The target is a lipocalin-like domain-containing protein from Flavobacterium: MKKTALLFSLFLLLSSCSTTNKIGSAENALNGKWNWVSSSGGFIGKTITPASENKKTILEISNSTIKKYENGNLIFESKYAIKEEPSIYGNERKMILFENDMPKQSFEVKDNKLYLSEECNDCYQSEYVRLK

The starting antibody Fv, numbered sequentially along each chain, is: VH: EVKLVESGGGLVKPGGSLKLSCAASGFNSLFWRMSWIRQTPEKRLEWVATIMQDGLGTYYPDSVKGRFTISKDNARNTLYLQMSSLRSGDTALYYCTRMDYEEGGLDVWGQGTTVTVSS VL: DVLMTQTPLSLPVSLGDQASISCRSSQSLLNKNGNNILEWYLQKPGQSPKLLIYKASNRASGVPDRFSGSGSGTDFTLKISRVEAEDLGVYYCFQSNHLPLTFGSGTKLEIK

Here is the predicted structure of the unmutated complex.
């Protein structure tokens, strides 16, 4: 009983550590300021940009919190968590899960780019570039 | 509880303008696709407008394109339909609807607000 | 525009009967992922429409299993295995696969 309980505790610690490192690495990559470059989707698959919409969007991500600014105005703020889940686009993806009502978004950070995908049909997939 | 409540309907003459409002509660409408659907006196359902999450994309049928504008006010959690150059064919009960996030079905409807266009 | 043709326009039934409503589209509603983007709505007297079926055959939350949808491409059917009084009203099919989004003309389910 004691030996079995110790093995279960060690297994849980190893699993927790591995998961925490993976989530922590993804959160570190996501941290920073991001400038909106483009979004593609909608019913006609059109690409929209800051120029086409006359709109500048900045994401500020830190302390497990995402803030979204449009033309300098804060329009959205929520705490978030990261979890791998099955995606409507197939396979598992890293998801941003928001504390508010906002539905999850899948993401990928590669080099200085952040790709965000809405997990819905005919919705937007967006590209951001990291700001200094 | 998720609810949608429309207002702003009324009697208006041809060529007139009217702005409909739809108050959302129980969810943040910024994050959801939302639509206006109208029901004619003959009970036909007609799609009028859709606005995507965060307001970036708007879509209209040719019958209202250029005359109607769908918009959101994030601070008030409210959807709008600005109507101009109204015609007798625009007479209808106007519903505000929310689209199911993943699949896009109209899963929440308001009670509707009536617009009558008459000389 | 995608025309959505419903038959019949009026369907008188007795309580407990099976009911069947047809919806035909002028273009295929099959999307690139193999899903039929076709929905059914019920509008009960004095109420707003309510979603019953999505993707041609999936029941929305809270919809009784006596409702079933079938079909693919351009031909779709809604069946009610045993009609109850609360099922009376007007049924509409709807497609969101093509712009403009379009409804069928409606089928009124009513008591004989």
């Amino acid at each position: 009983m004691k030996k079995t309980a110790l093995l279960f505790s060690l297994f849980l610690l190893l699993s927790s550590c591995s998961t925490t490192n993976k989530i922590g690495s993804a959160e570190n990559a996501l941290n920073g300021k991001w400038n909106w470059v483009s979004s593609s989707g909608g019913f006609i698959g059109k690409t929209i940009t800051p120029a086409s919409e006359n709109k500048k969007t900045i994401l500020e991500i830190s302390n497990s919190t995402i803030k979204k600014y449009e033309n300098g105005n804060l329009i959205f703020e929520s705490k978030y968590a990261i979890k791998e889940e099955p995606s409507i686009y197939g396979n598992e993806r890293k998801m941003i899960l928001f504390e508010n009502d906002m539905p999850k978004q899948s993401f990928e950070v590669k080099d200085n780019k952040l790709y965000l995908s809405e997990e819905c049909n005919d919705c937007y997939q967006s590209e951001y570039v990291r700001l200094k | 509880e998720v609810k949608l409540v429309e207002s702003g309907g009324g009697l208006v003459k041809p060529g007139g303008s009217l702005k409909l409002s739809c108050a959302a509660s129980g969810f943040n409408s910024l994050f959801w696709r939302m639509s206006w659907i109208r029901q004619t006196p003959e009970k036909r359902l007609e799609w009028v407008a859709t606005i995507m999450q965060d307001g970036l994309g708007t879509y209209y049928p040719d019958s209202v394109k250029g005359r109607f504008t769908i918009s959101k006010d994030n601070a008030r959690n409210t959807l709008y339909l600005q109507m101009s150059s109204l015609r007798s064919g625009d007479t209808a009960l106007y519903y505000c609807t929310r689209m199911d996030y993943e699949e896009g079905g109209l899963d929440v409807w308001g009670q509707g607000t009536t617009v009558t266009v008459s000389s | 525009d995608v025309l959505m043709t419903q038959t019949p326009l009026s369907l008188p039934v007795s309580l407990g009967d099976q009911a069947s409503i047809s919806c035909r589209s002028s273009q295929s509603l099959l999307n690139k992922n193999g899903n039929n983007i076709l929905e059914w709505y019920l509008q009960k007297p004095g109420q707003s429409p309510k979603l019953l079926i999505y993707k041609a055959s999936n029941r929305a939350s809270g919809v009784p299993d006596r409702f079933s949808g079938s079909g693919s491409g351009t031909d779709f059917t809604l069946k009610i295995s045993r009609v109850e009084a609360e099922d009376l009203g007007v049924y509409y099919c709807f497609q969101s696969n093509h712009l403009p989004l379009t409804f069928g003309s409606g089928t009124k389910l009513e008591i004989k």

Nothing here is measured in a lab: structures and outcomes alike are computed predictions.

## Trial 1: Heavy-chain D54→E

Against the starting design, heavy-chain D54→E is predicted to give a better binder. This CDR-H2 residue keeps its salt bridge to target K68, although it now lies near the like charges of target E70 and E118. The extra methylene may let the carboxylate meet the lysine more comfortably, but contacts also rearrange around target N121 to C123, so the cause is uncertain. This design becomes the parent, the basis for further replacements.

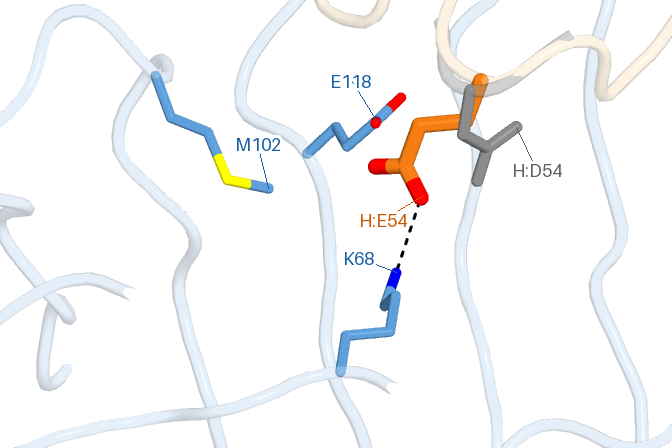
Heavy-chain D54→E with target K68, M102 and E118, showing the old side chain in gray, the new in orange and target residues in blue. Each close-up shows one of several predicted models, with close polar atoms joined by dashes; some don't hold up in repeat predictions, and the text doesn't count them.

## Trial 2: Heavy-chain E103→L

For predicted binding, heavy-chain E103→L is roughly neutral. Neither side chain makes a lasting target contact from this CDR-H3 position, which probably explains why removing a charge matters so little. The parent keeps E103.

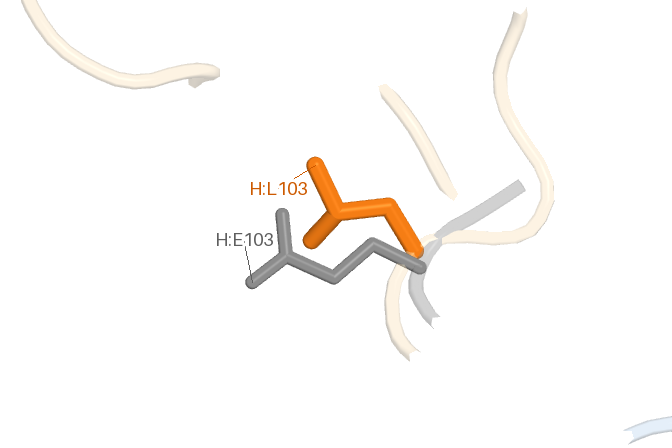
Heavy-chain E103→L, with no target residue close enough to draw.

## Trial 3: Light-chain N35→Y

The replacement is light-chain N35→Y, and the result is modelled as a tighter binder than the parent. The CDR-L1 asparagine has no steady partner on the target, whereas tyrosine rests against target I88. The larger ring plausibly bridges a gap to cover nonpolar surface. Y35 is carried forward.

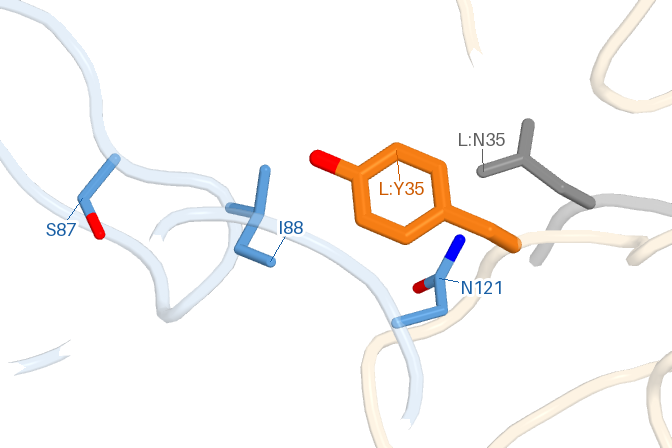
Light-chain N35→Y with target S87, I88 and N121.

## Trial 4: Heavy-chain Y59→V

With heavy-chain Y59→V, predicted affinity goes down. The CDR-H2 tyrosine lies against target F43 and I44 and hydrogen-bonds to the F43 backbone. Valine still touches F43 but loses both I44 and the bond, suggesting that a hydrophobic contact alone is not enough here. Y59 stays.

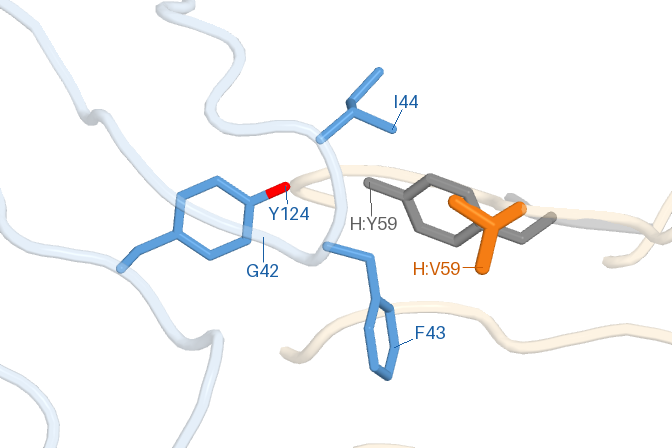
Heavy-chain Y59→V with target G42, F43, I44 and Y124.

## Trial 5: Heavy-chain G104→D

Relative to the parent, heavy-chain G104→D is predicted to improve the binder. Glycine makes no steady target contact from CDR-H3, while aspartate fits against target C120 and N121 and hydrogen-bonds to the N121 backbone. Heavy-chain R33 and light-chain N31 also gain packing on this loop, though R33 gives up a bond to the target D122 backbone. A closer grip on the loop is the likely benefit, and D104 joins the parent.

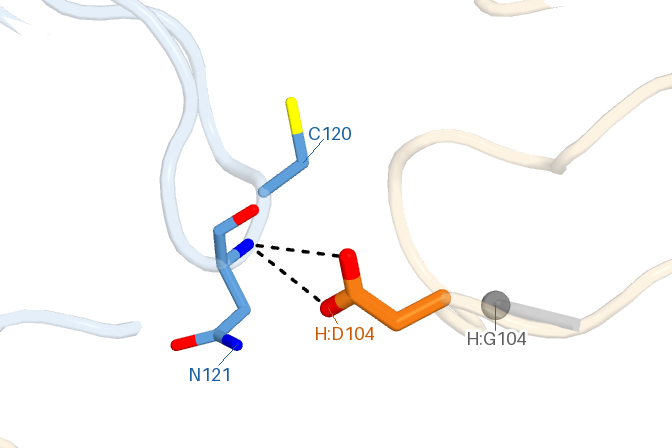
Heavy-chain G104→D with target C120 and N121.

## Trial 6: Light-chain I37→F

For binding to the target, light-chain I37→F is computed to be detrimental. Both side chains touch target N121 from CDR-L1, but with phenylalanine, light-chain N31 and N97 lose their contacts to it. The rigid ring may fit this crowded spot poorly, though the contacts do not establish the cause. I37 stays.

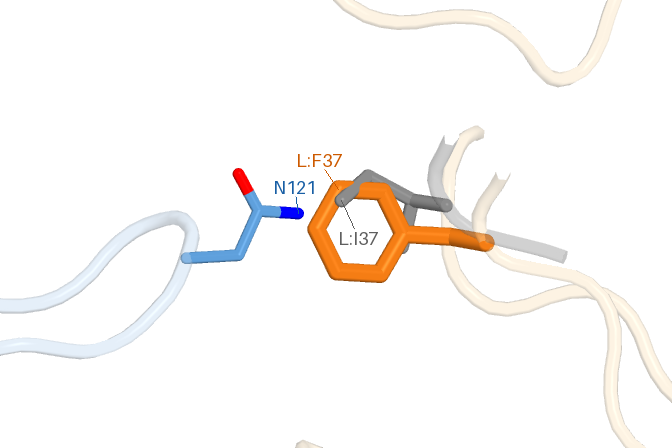
Light-chain I37→F with target N121.

## Trial 7: Heavy-chain Y59→M

This trial tests heavy-chain Y59→M, and the variant is expected to bind more loosely than the parent. Methionine preserves the packing against target F43 but has no hydroxyl to bond with its backbone. Valine shares this deficit, which points to the hydrogen bond, perhaps together with the ring's shape, as tyrosine's advantage. The parent is unchanged.

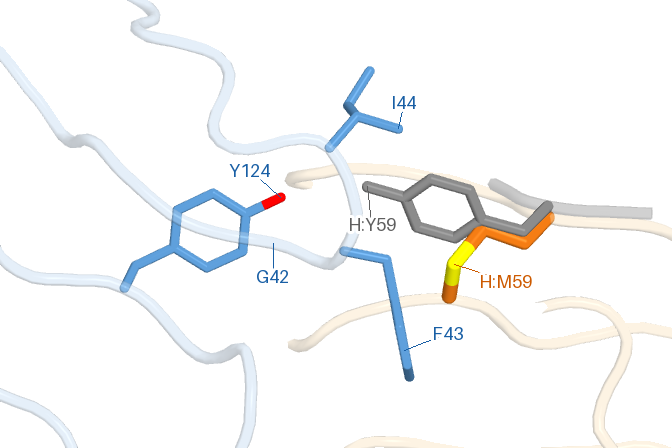
Heavy-chain Y59→M with target G42, F43, I44 and Y124.

## Trial 8: Light-chain A56→G

After light-chain A56→G, predicted affinity is essentially flat. This CDR-L2 position does not engage the target in either form, so the methyl group appears dispensable. The parent retains A56.

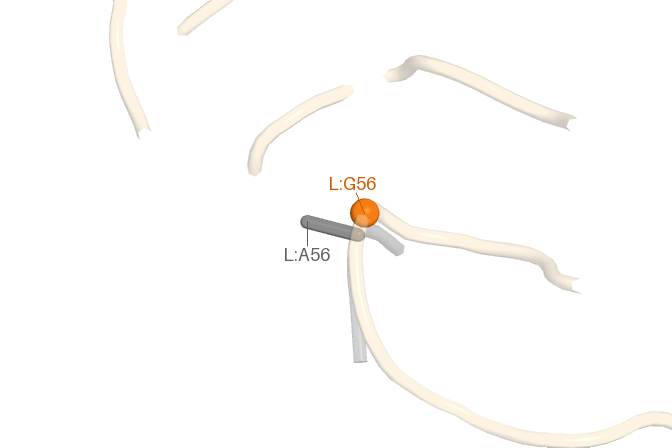
Light-chain A56→G, with no target residue near enough to show.

## Trial 9: Heavy-chain R33→F

Against the parent, heavy-chain R33→F is predicted to leave a far poorer binder. The CDR-H1 arginine lies along target C120 and C123 and hydrogen-bonds to the target N121 backbone. Phenylalanine touches target F43 and C123 but cannot supply that bond. Heavy-chain Y59 and D104 lose their bonds to the target backbone too, so arginine seems to organize a wider network. R33 stays.

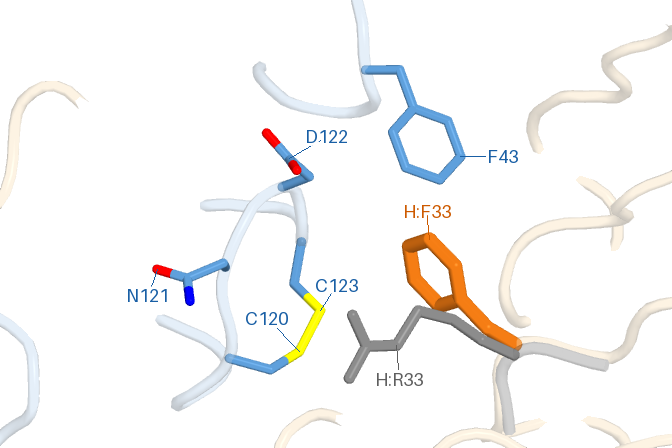
Heavy-chain R33→F with target F43, C120, N121, D122 and C123.

## Trial 10: Heavy-chain F31→I

For modelled binding, heavy-chain F31→I is harmful. The CDR-H1 phenylalanine sits against target F76 and M102, while isoleucine keeps M102 and trades F76 for target P103. Losing the contact between aromatic rings is a plausible cause, although light-chain contacts to target N121 also disappear. The parent keeps F31.

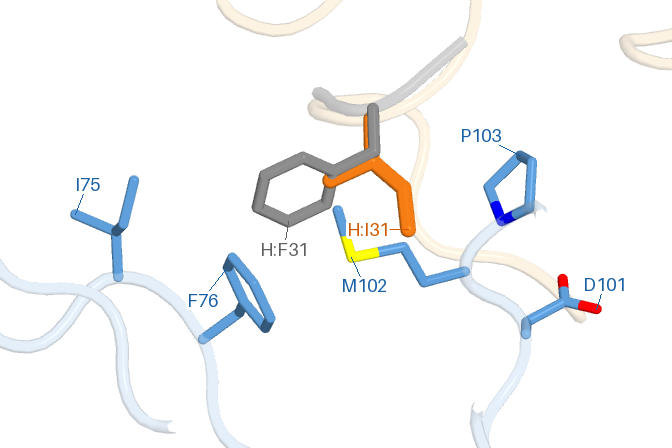
Heavy-chain F31→I with target I75, F76, D101, M102 and P103.

## Trial 11: Light-chain S96→V

Here the replacement is light-chain S96→V, and the result is predicted to bind about as tightly as the parent. The CDR-L3 serine only grazes the target. Valine bonds to target N121 through its own backbone, while light-chain N31 and N97 let go of that residue. These changes may offset each other, and S96 stays.

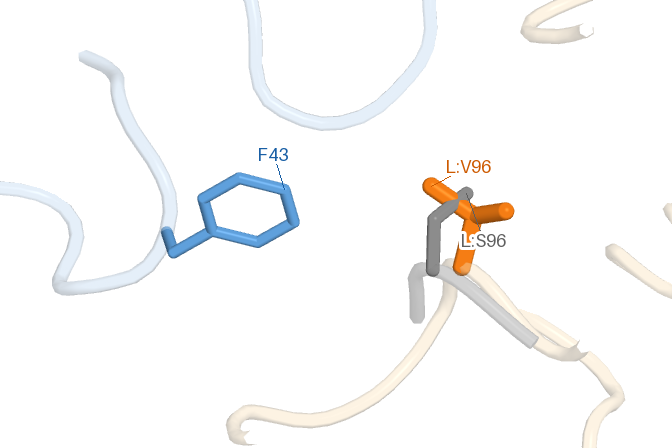
Light-chain S96→V with target F43.

## Trial 12: Heavy-chain Q53→A

With heavy-chain Q53→A, computed affinity holds about level. The CDR-H2 glutamine hydrogen-bonds to target E118 and touches target Y124, whereas alanine merely brushes E118. The bond may be worth little, or new packing by heavy-chain M52 and Y59 and less repulsion at heavy-chain E54 may compensate. Q53 is retained.

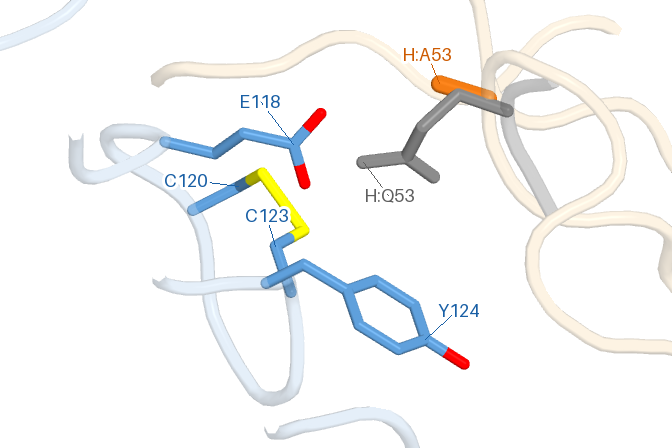
Heavy-chain Q53→A with target E118, C120, C123 and Y124.

## Trial 13: Light-chain N97→L

Compared with the parent, light-chain N97→L is predicted to leave binding much the same. The CDR-L3 asparagine's hydrogen bond to target N121 gives way to glancing contacts, and light-chain N31 also loses touch with N121. These two contacts therefore seem insufficient to explain the declines in trials 6 and 10. N97 stays.

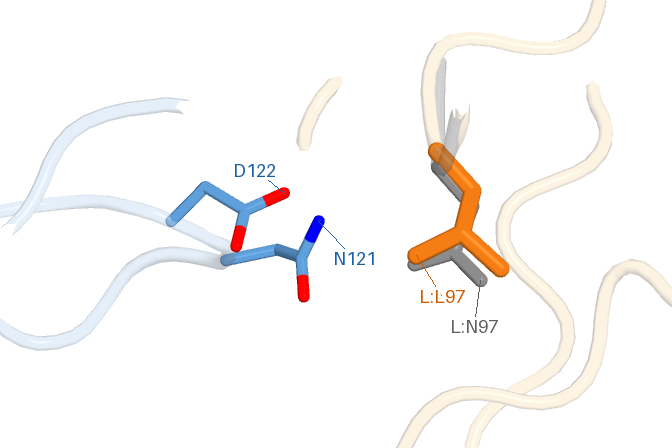
Light-chain N97→L with target N121 and D122.

## Trial 14: Heavy-chain D104→N

For binding to the target, heavy-chain D104→N is predicted to be unfavorable. Asparagine keeps a hydrogen bond to the target N121 backbone but loses contact with target C120, and light-chain N31 and N97 disengage from N121. Since the side chains are similar in size, the charged carboxylate may be the better anchor. D104 stays.

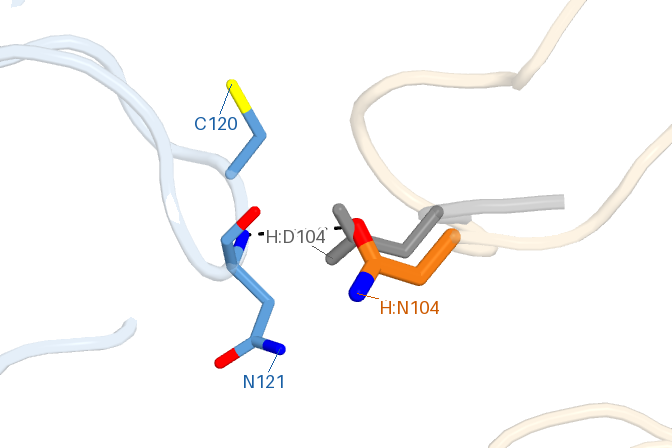
Heavy-chain D104→N with target C120 and N121.

## Trial 15: Heavy-chain Y101→N

This trial tests heavy-chain Y101→N, and the variant is modelled as a tighter binder than the parent. In CDR-H3, asparagine keeps tyrosine's contacts with target P103 and C120 but drops the one with target E118. A smaller residue may fit more easily, but no new contact explains the gain. N101 is adopted.

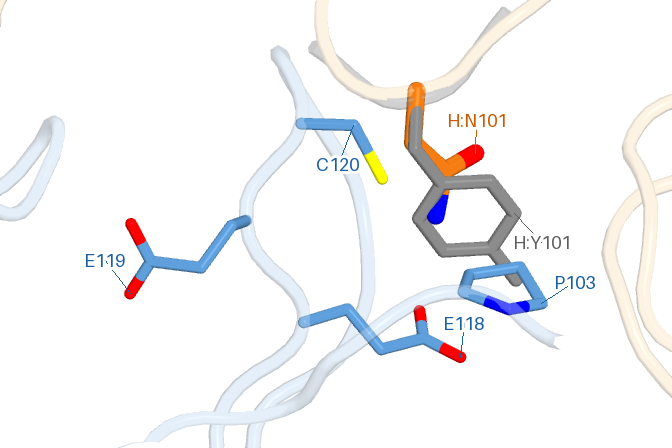
Heavy-chain Y101→N with target P103, E118, E119 and C120.

## What this target wants

The best design combines heavy-chain D54→E, Y101→N and G104→D with light-chain N35→Y, and is predicted to bind far better than the start, with a confidently modelled interface. Its sequence is: VH: EVKLVESGGGLVKPGGSLKLSCAASGFNSLFWRMSWIRQTPEKRLEWVATIMQEGLGTYYPDSVKGRFTISKDNARNTLYLQMSSLRSGDTALYYCTRMDNEEDGLDVWGQGTTVTVSS VL: DVLMTQTPLSLPVSLGDQASISCRSSQSLLNKNGYNILEWYLQKPGQSPKLLIYKASNRASGVPDRFSGSGSGTDFTLKISRVEAEDLGVYYCFQSNHLPLTFGSGTKLEIK

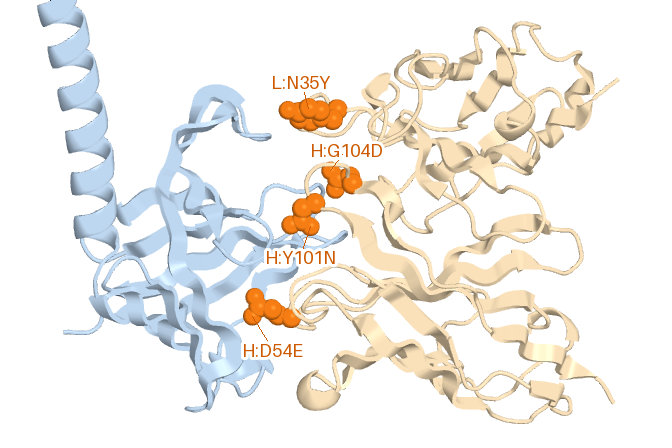
The final complex, with the target in pale blue, the binder in pale orange and side chains that differ from the start as orange spheres.

The predictions favor side chains that both pack against the target and hydrogen-bond to its backbone: arginine at heavy-chain 33 and aspartate at heavy-chain 104 for the target loop from C120 to C123, and tyrosine at heavy-chain 59 for target F43. They also favor aromatic rings on nonpolar patches, with heavy-chain F31 against target F76 and M102, and light-chain Y35 against target I88. Glutamate is preferred to aspartate at heavy-chain 54, opposite target K68, and asparagine to tyrosine at heavy-chain 101.

The predictions argue most strongly against phenylalanine at heavy-chain 33. They also disfavor valine or methionine at heavy-chain 59, isoleucine at heavy-chain 31, a neutral amide at heavy-chain 104 and phenylalanine at light-chain 37. The replacements tried at heavy-chain 53 and 103 and light-chain 56, 96 and 97 make little predicted difference, even where they remove a hydrogen bond to a target side chain.